The surface that the binder covers on its target, a cupin type-2 domain-containing protein, is formed by a long β-strand, part of a second strand and the loops beside them. The binder is a helical minibinder of 63 residues, which lays its second and third helices across this site.

Target sequence: MYTRKLIAAVALAGLSLTAVSHNLFAEEPAATRETITPAFAEAIANVPGKKMTALIVEYAPGGKSPAHRHGQAFVVGYVLSGAIRSQVNNGEEKVFHAGEHWTENPGVHHTESENASATEPAKLLAIFVADSKDKQLVTFDSQ

Starting binder: QKKKKRAKKLYKRILKKAKKKGKKHPYRLMKNNYKIFLKKNPGDEENEEEVDLFMETAELIFL

Modelled complex:
Amino acid sequence: MYTRKLIAAVALAGLSLTAVSHNLFAEEPAATRETITPAFAEAIANVPGKKMTALIVEYAPGGKSPAHRHGQAFVVGYVLSGAIRSQVNNGEEKVFHAGEHWTENPGVHHTESENASATEPAKLLAIFVADSKDKQLVTFDSQ
Amino acid sequence: QKKKKRAKKLYKRILKKAKKKGKKHPYRLMKNNYKIFLKKNPGDEENEEEVDLFMETAELIFL
């Protein structure tokens, strides 16, 4: 990810005066603290027309996803390490620890997904079961 | 033609689409995902299965 290596200069290298630059190590925006990489994708052999896709989502401390939807996919979020705060359809906000999971029924709005810790990283496995013809598994509410 | 070159073309297409739609979050996520993919797959042909997974999931998540 590129936030520019301007942490030391906050985008302005020429202004990195020692006395004025006390904010050189300002925290990265929450949006830059998320990574998503593939884990696997498999046709479900005993359920024709369905596919299982899995992603690894990693959050640095304070990291979060924007609110999003998964269309008609059924989703399981399984915490691999750390703690994840999750909220679906503006319902109860809950924190899940390693070994715990939540689900997202087709059509729901995943309104919060974030690292519950300001000091430790967190990692989750997101598992999607959807129609093999579905063309998009994640739709973010905004940019 | 090598699959890694096709993955790069797909990556560029996804970034262009995200930029055209003004979608900053998917753009940044895809850039990071591609960097991780390249780091994991320095060789071209020996990693065809990982390239296929990258391309397939990138289309489902970011396209």

The structures and binding effects described here all come from prediction, not measurement. Each design makes one or more swaps in the template, the best binder so far. Residues belong to the binder unless labelled as the target's.

The first design, I36P, replaces an isoleucine in helix 2 that rests against target T37. The prediction flags a large loss of affinity, and the starting binder remains the template. The variant cannot be placed reliably on the target. Proline lacks the amide hydrogen needed for helical hydrogen bonding, so it probably distorts the helix.

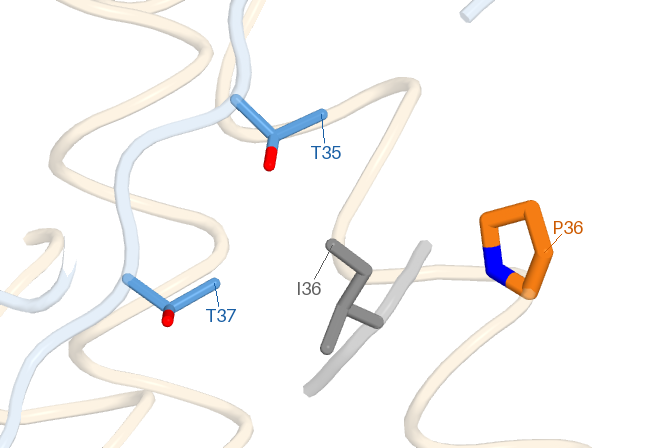
I36P beside target T35 and T37, with the variant laid onto the earlier pose, the old side chain in gray, the new one in orange and target residues in blue. Here and below, any dashes link polar atoms that lie close in one sampled model; the text counts only contacts that most of the models share.

L29M+I36R+E59D changes the same isoleucine along with L29, which lies against target E34, I36 and F140 from helix 2, and E59, which grazes target K135 from helix 3. This binder is predicted to hold the target far more loosely and is set aside. No dependable bound arrangement emerges. A flexible methionine or a charged arginine may fit poorly where a branched hydrocarbon sat, but the swaps cannot be judged separately.

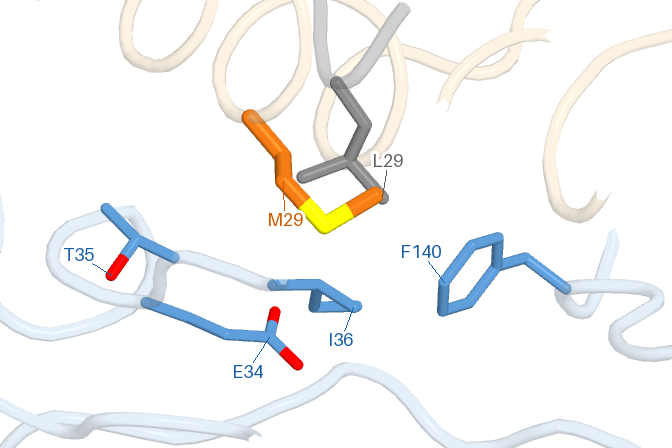
L29M with target E34, T35, I36 and F140.

R6K exchanges one basic residue for another in helix 1, where the arginine makes no lasting contact with the target. Of the two sequences, the variant is predicted to be the better binder, and it becomes the template. The lysine is also out of contact, but the binder shifts, bringing H25 against target E34 and taking R28 off target T32. Any benefit is presumably indirect.

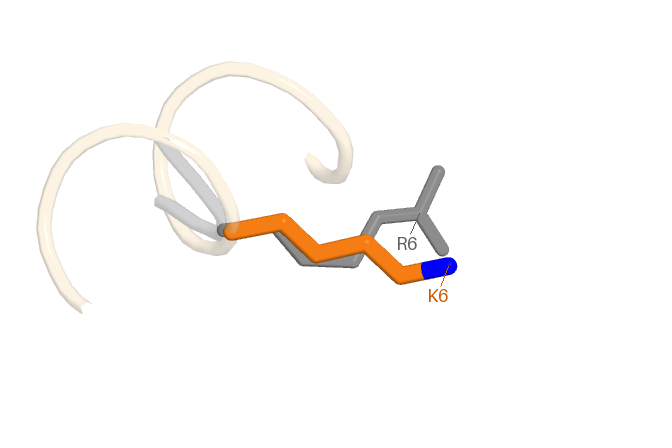
R6K, with the old binder laid onto the new pose and no target residue near enough to draw.

P26E replaces a helix 2 proline that only brushes target F140. Computed affinity turns out higher, and the swap is carried forward. The binder moves again: E26 now lies against the ring of target F140, and L60 gains a main-chain hydrogen bond with target Q136. The methylene groups of glutamate can cover an aromatic surface while leaving the charge exposed, and removing proline may also help the helix settle.

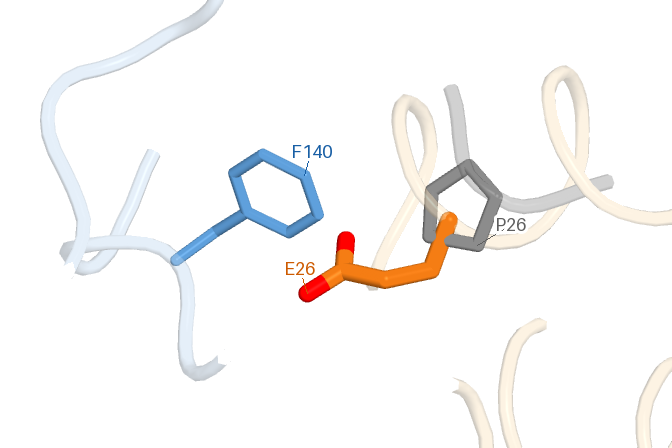
P26E with target F140.

F54Y adds a hydroxyl to a helix 3 ring in marginal contact with target P38. Against the template, the swap is predicted to leave a poorer binder, and it is dropped. In a shifted pose, the tyrosine meets target P38 more fully and N33 bonds to the backbone of target I36, while L60 loses its bond to target Q136. This mixed exchange does not clearly explain the decline.

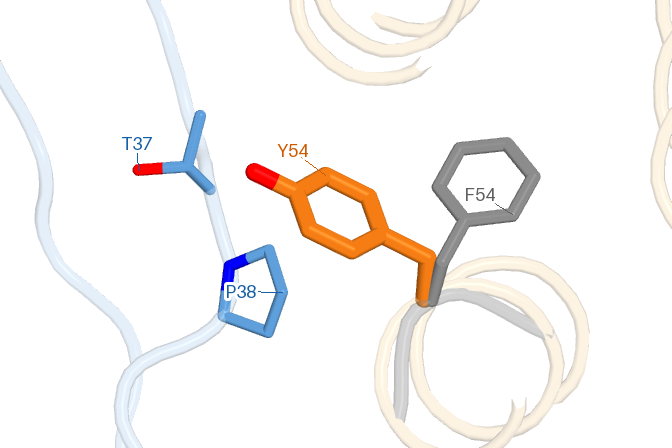
F54Y with target T37 and P38, the old binder laid onto the new pose.

L29A+E56Y+T57I involves both interface helices. In the template, L29 spans target E34, T35, I36 and F140, while on helix 3 E56 forms a salt bridge with target K51 and T57 sits against target P38 and L55. In this variant, the modelled association is far weaker, so the template stands. A29 scarcely reaches target E34. Y56 lies against target A41 and K51 and hydrogen-bonds to the lysine, and I57 keeps the threonine's partners. The lost leucine packing and the lost charge pair are both plausible causes.

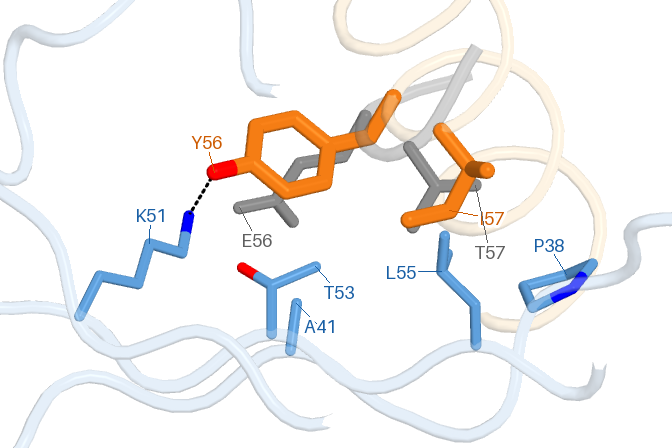
T57I and E56Y with target P38, A41, K51, T53 and L55.

E26W+N41L+L53Y alters the glutamate on target F140, a loop asparagine with no steady partner, and a helix 3 leucine that covers target P38, F40 and A41. The calculation points to a large loss of affinity, and none of the swaps is kept. There is no trustworthy complex to inspect. Either aromatic replacement may be too bulky for its place.

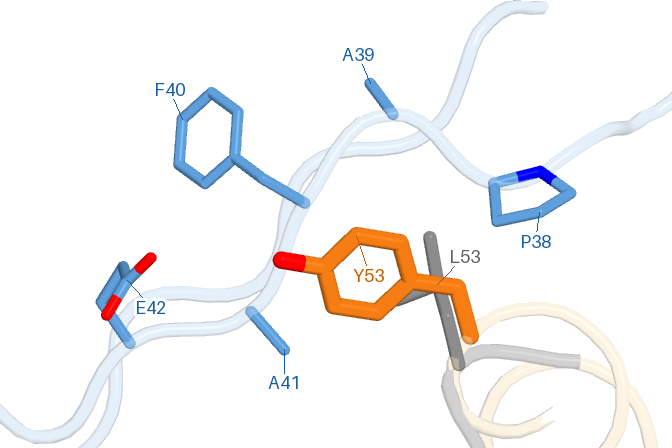
L53Y with target P38, A39, F40, A41 and E42.

I36V trims one carbon from the side chain that rests on target T37. The resulting binder is expected to hold the target about as tightly as the template, which is retained. Valine contacts target T35 and T37, and N32 and N33 form hydrogen bonds to the backbone of target E34 and I36, respectively. Meanwhile, L53 leaves target A41 and L60 loses its bond to target Q136. A smaller branched hydrocarbon appears adequate, with gains along helix 2 perhaps offsetting losses along helix 3.

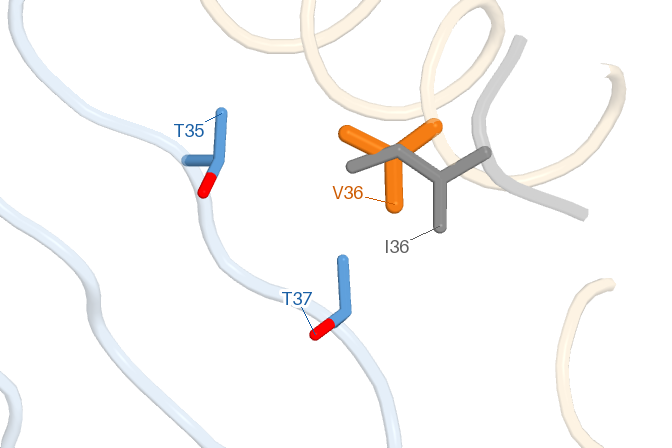
I36V with target T35 and T37.

K8M+I36N combines a change to a helix 1 lysine that has no regular target contact with another replacement of the isoleucine on target T37. Of the two sequences, the template is by far the better predicted binder and stays in place. M8 remains unengaged, N36 only skims target T37, and T57 comes away from target P38 and L55, although E56 and L60 find new contacts. The polar asparagine is the likelier cause, being poorly suited to nonpolar packing, but it is not tested alone.

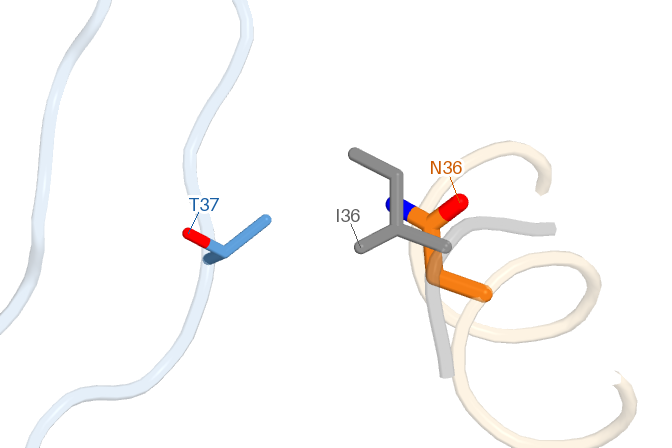
I36N with target T37.

N33S+E45D+T57V replaces a helix 2 asparagine in light contact with target I36, T37 and P38, a loop glutamate without a steady partner, and the threonine on target P38 and L55. Predicted affinity rises, and all three swaps enter the template. S33 hydrogen-bonds to the backbone of target I36, V57 rests on target P38, and D45 stays out of contact. The binder's I36 also gains target T35, and F62 gains target I36. A short hydroxyl side chain may suit the strand's backbone, and valine offers threonine's shape without its polarity, though neither can be credited individually.

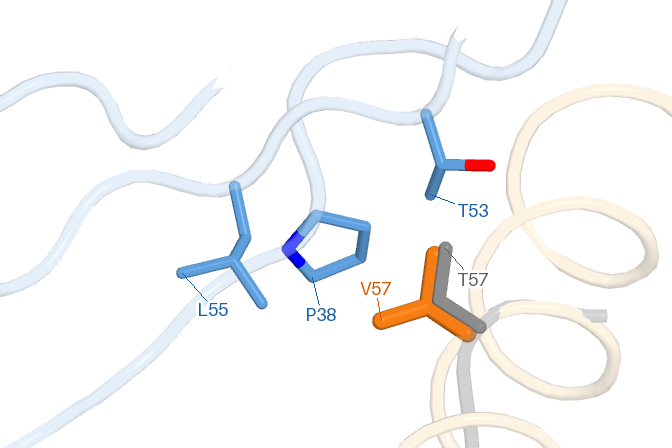
T57V with target P38, T53 and L55.

S33D+F54Y+F62L changes that backbone-bonded serine and two helix 3 phenylalanines, F54 at the fringe of target P38 and F62 against target I36. Relative to the template, the combination is predicted to give a poorer binder and is not adopted. D33 touches target I36 without the hydrogen bond, Y54 lies on target P38, and L62 contacts target Q136 and bonds to it through its backbone. The binder shifts, losing among other contacts a salt bridge between R28 and target E28. Aspartate cannot donate a hydrogen bond as serine can, which may matter, but F54Y is already unfavorable alone.

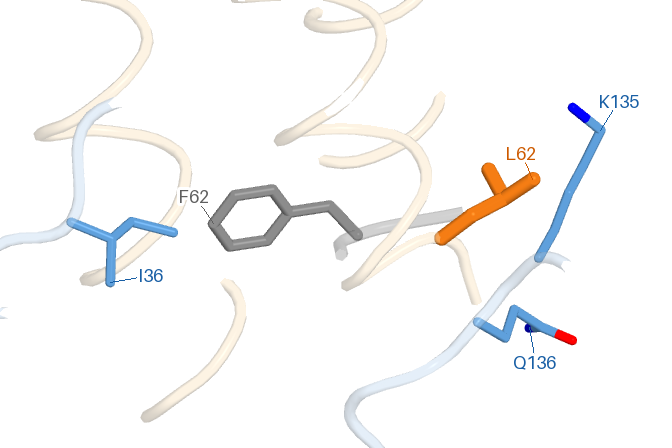
F62L with target I36, K135 and Q136.

H25Y replaces a helix 2 histidine that hydrogen-bonds to target E34 and nestles against that residue and target P66 and F140. In the variant, modelled binding is about as strong as in the template, so histidine stays. Tyrosine preserves these interactions, reaches target T32 and bonds to the backbone of target K64. Either polar ring seems to serve, and the added contacts bring no evident advantage.

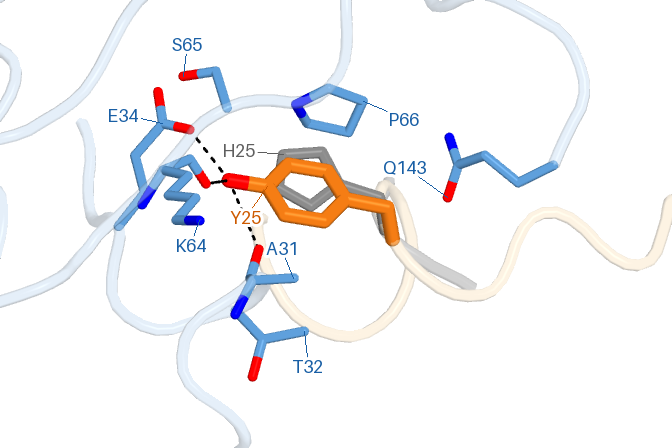
H25Y with nearby target residues including T32, E34, K64 and P66.

K2S+I36V pairs a swap near the amino terminus, where K2 has no persistent target contact, with a shortening of the isoleucine that now lies on target T35 and T37. The prediction signals a gain in affinity, and both swaps are carried forward. S2 remains unengaged and V36 keeps only target T35, while H25 loses its packing against target E34 and R28 its salt bridge to target E28. These contacts do not explain the gain. Since I36V alone is neutral in an earlier template, either K2S or the changed surroundings of the valine may be responsible.

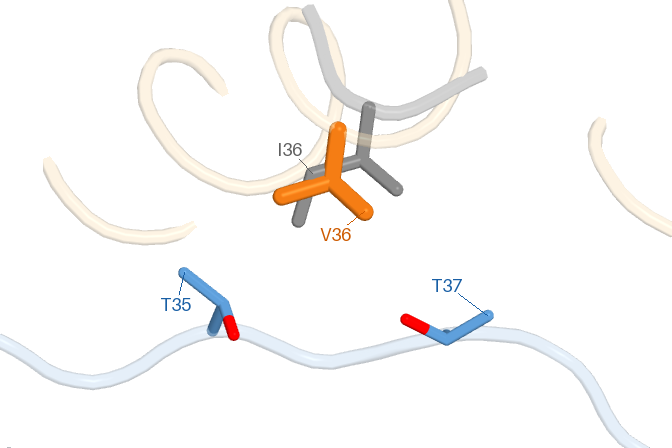
I36V beside target T35 and T37.

I61V shortens a helix 3 side chain that sits among target I36, L55 and V138. The variant is predicted to bind much as the template does, and the isoleucine is kept. Valine gives up target L55 but holds target I36 and V138, which suggests that the extra reach is dispensable.

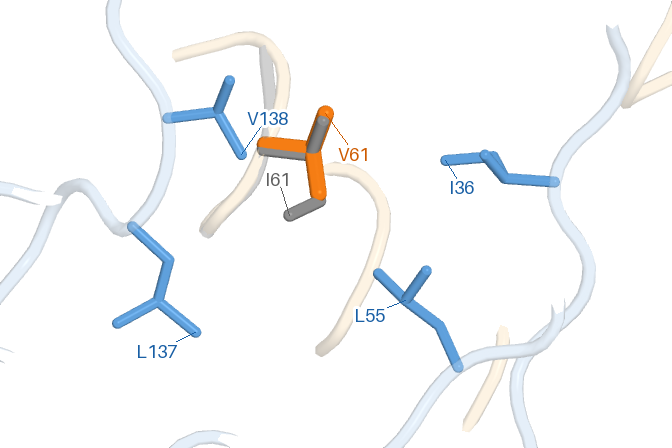
I61V with target I36, L55, L137 and V138.

L29F+E56I replaces the leucine on target E34, T35 and F140 and the glutamate paired with target K51. Between variant and template, the prediction strongly favors the template. No convincing placement is found for the variant. Isoleucine cannot form the salt bridge, and a rigid ring may fit the leucine's space badly; either could account for the result.

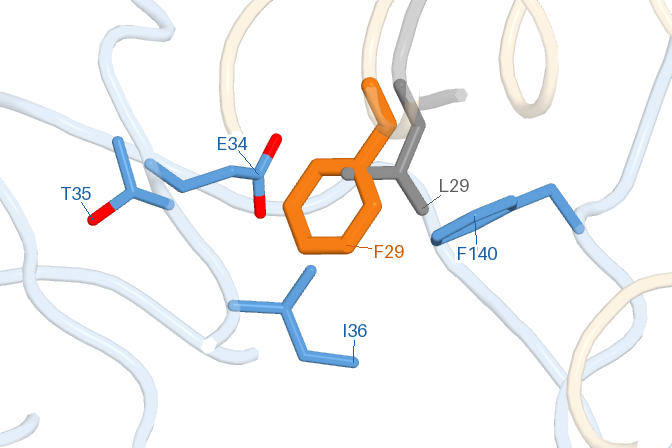
L29F with target E34, T35, I36 and F140.

E26M+L29F+F54M makes the same leucine swap alongside changes to E26, which lies on target F140, and F54, which just reaches target P38. Computed affinity comes out far lower, and the template is unchanged. Again the binding arrangement is unresolved. With E56 intact here, suspicion falls on the shared L29F, although the methionines may contribute.

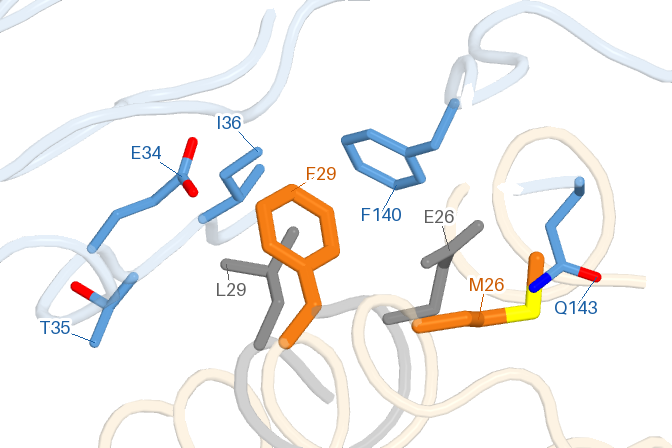
L29F and E26M with target E34, T35, I36, F140 and Q143.

The best design overall is therefore the one produced by K2S+I36V, which differs from the start by K2S+R6K+P26E+N33S+I36V+E45D+T57V. It is predicted to bind far better than the starting binder, with a confidently modelled interface.

Final binder: QSKKKKAKKLYKRILKKAKKKGKKHEYRLMKNSYKVFLKKNPGDDENEEEVDLFMEVAELIFL

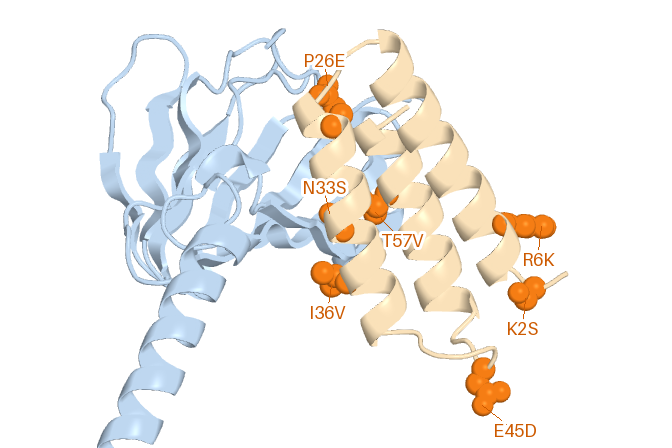
The whole final complex, with the target in pale blue, the binder in pale orange and the side chains that differ from the start as orange spheres.

The predictions favor a binder that covers this target's strands with moderately sized nonpolar side chains and a few well-placed polar groups. On helix 2, that means histidine or tyrosine at position 25 for target E34, P66 and F140, glutamate in preference to proline at 26, and leucine at 29 against target E34, T35 and F140. Serine at 33, introduced only with other swaps, bonds to the strand's backbone, and valine or isoleucine suits position 36. On helix 3, the favored arrangement places L53 over target P38 to A41, E56 opposite target K51, and V57 on target P38 and L55. L60 lies against target K135 and L137 and pairs with the latter's backbone, isoleucine or valine at 61 meets target I36 and V138, and F62 adds to the cover of target I36.

The predictions argue most directly against proline at 36 and tyrosine at 54, each tested alone. They also disfavor designs that replace L29, remove the charge at 56, put arginine or asparagine at 36, or introduce large aromatics at 26 and 53, although these warnings rest on combined swaps.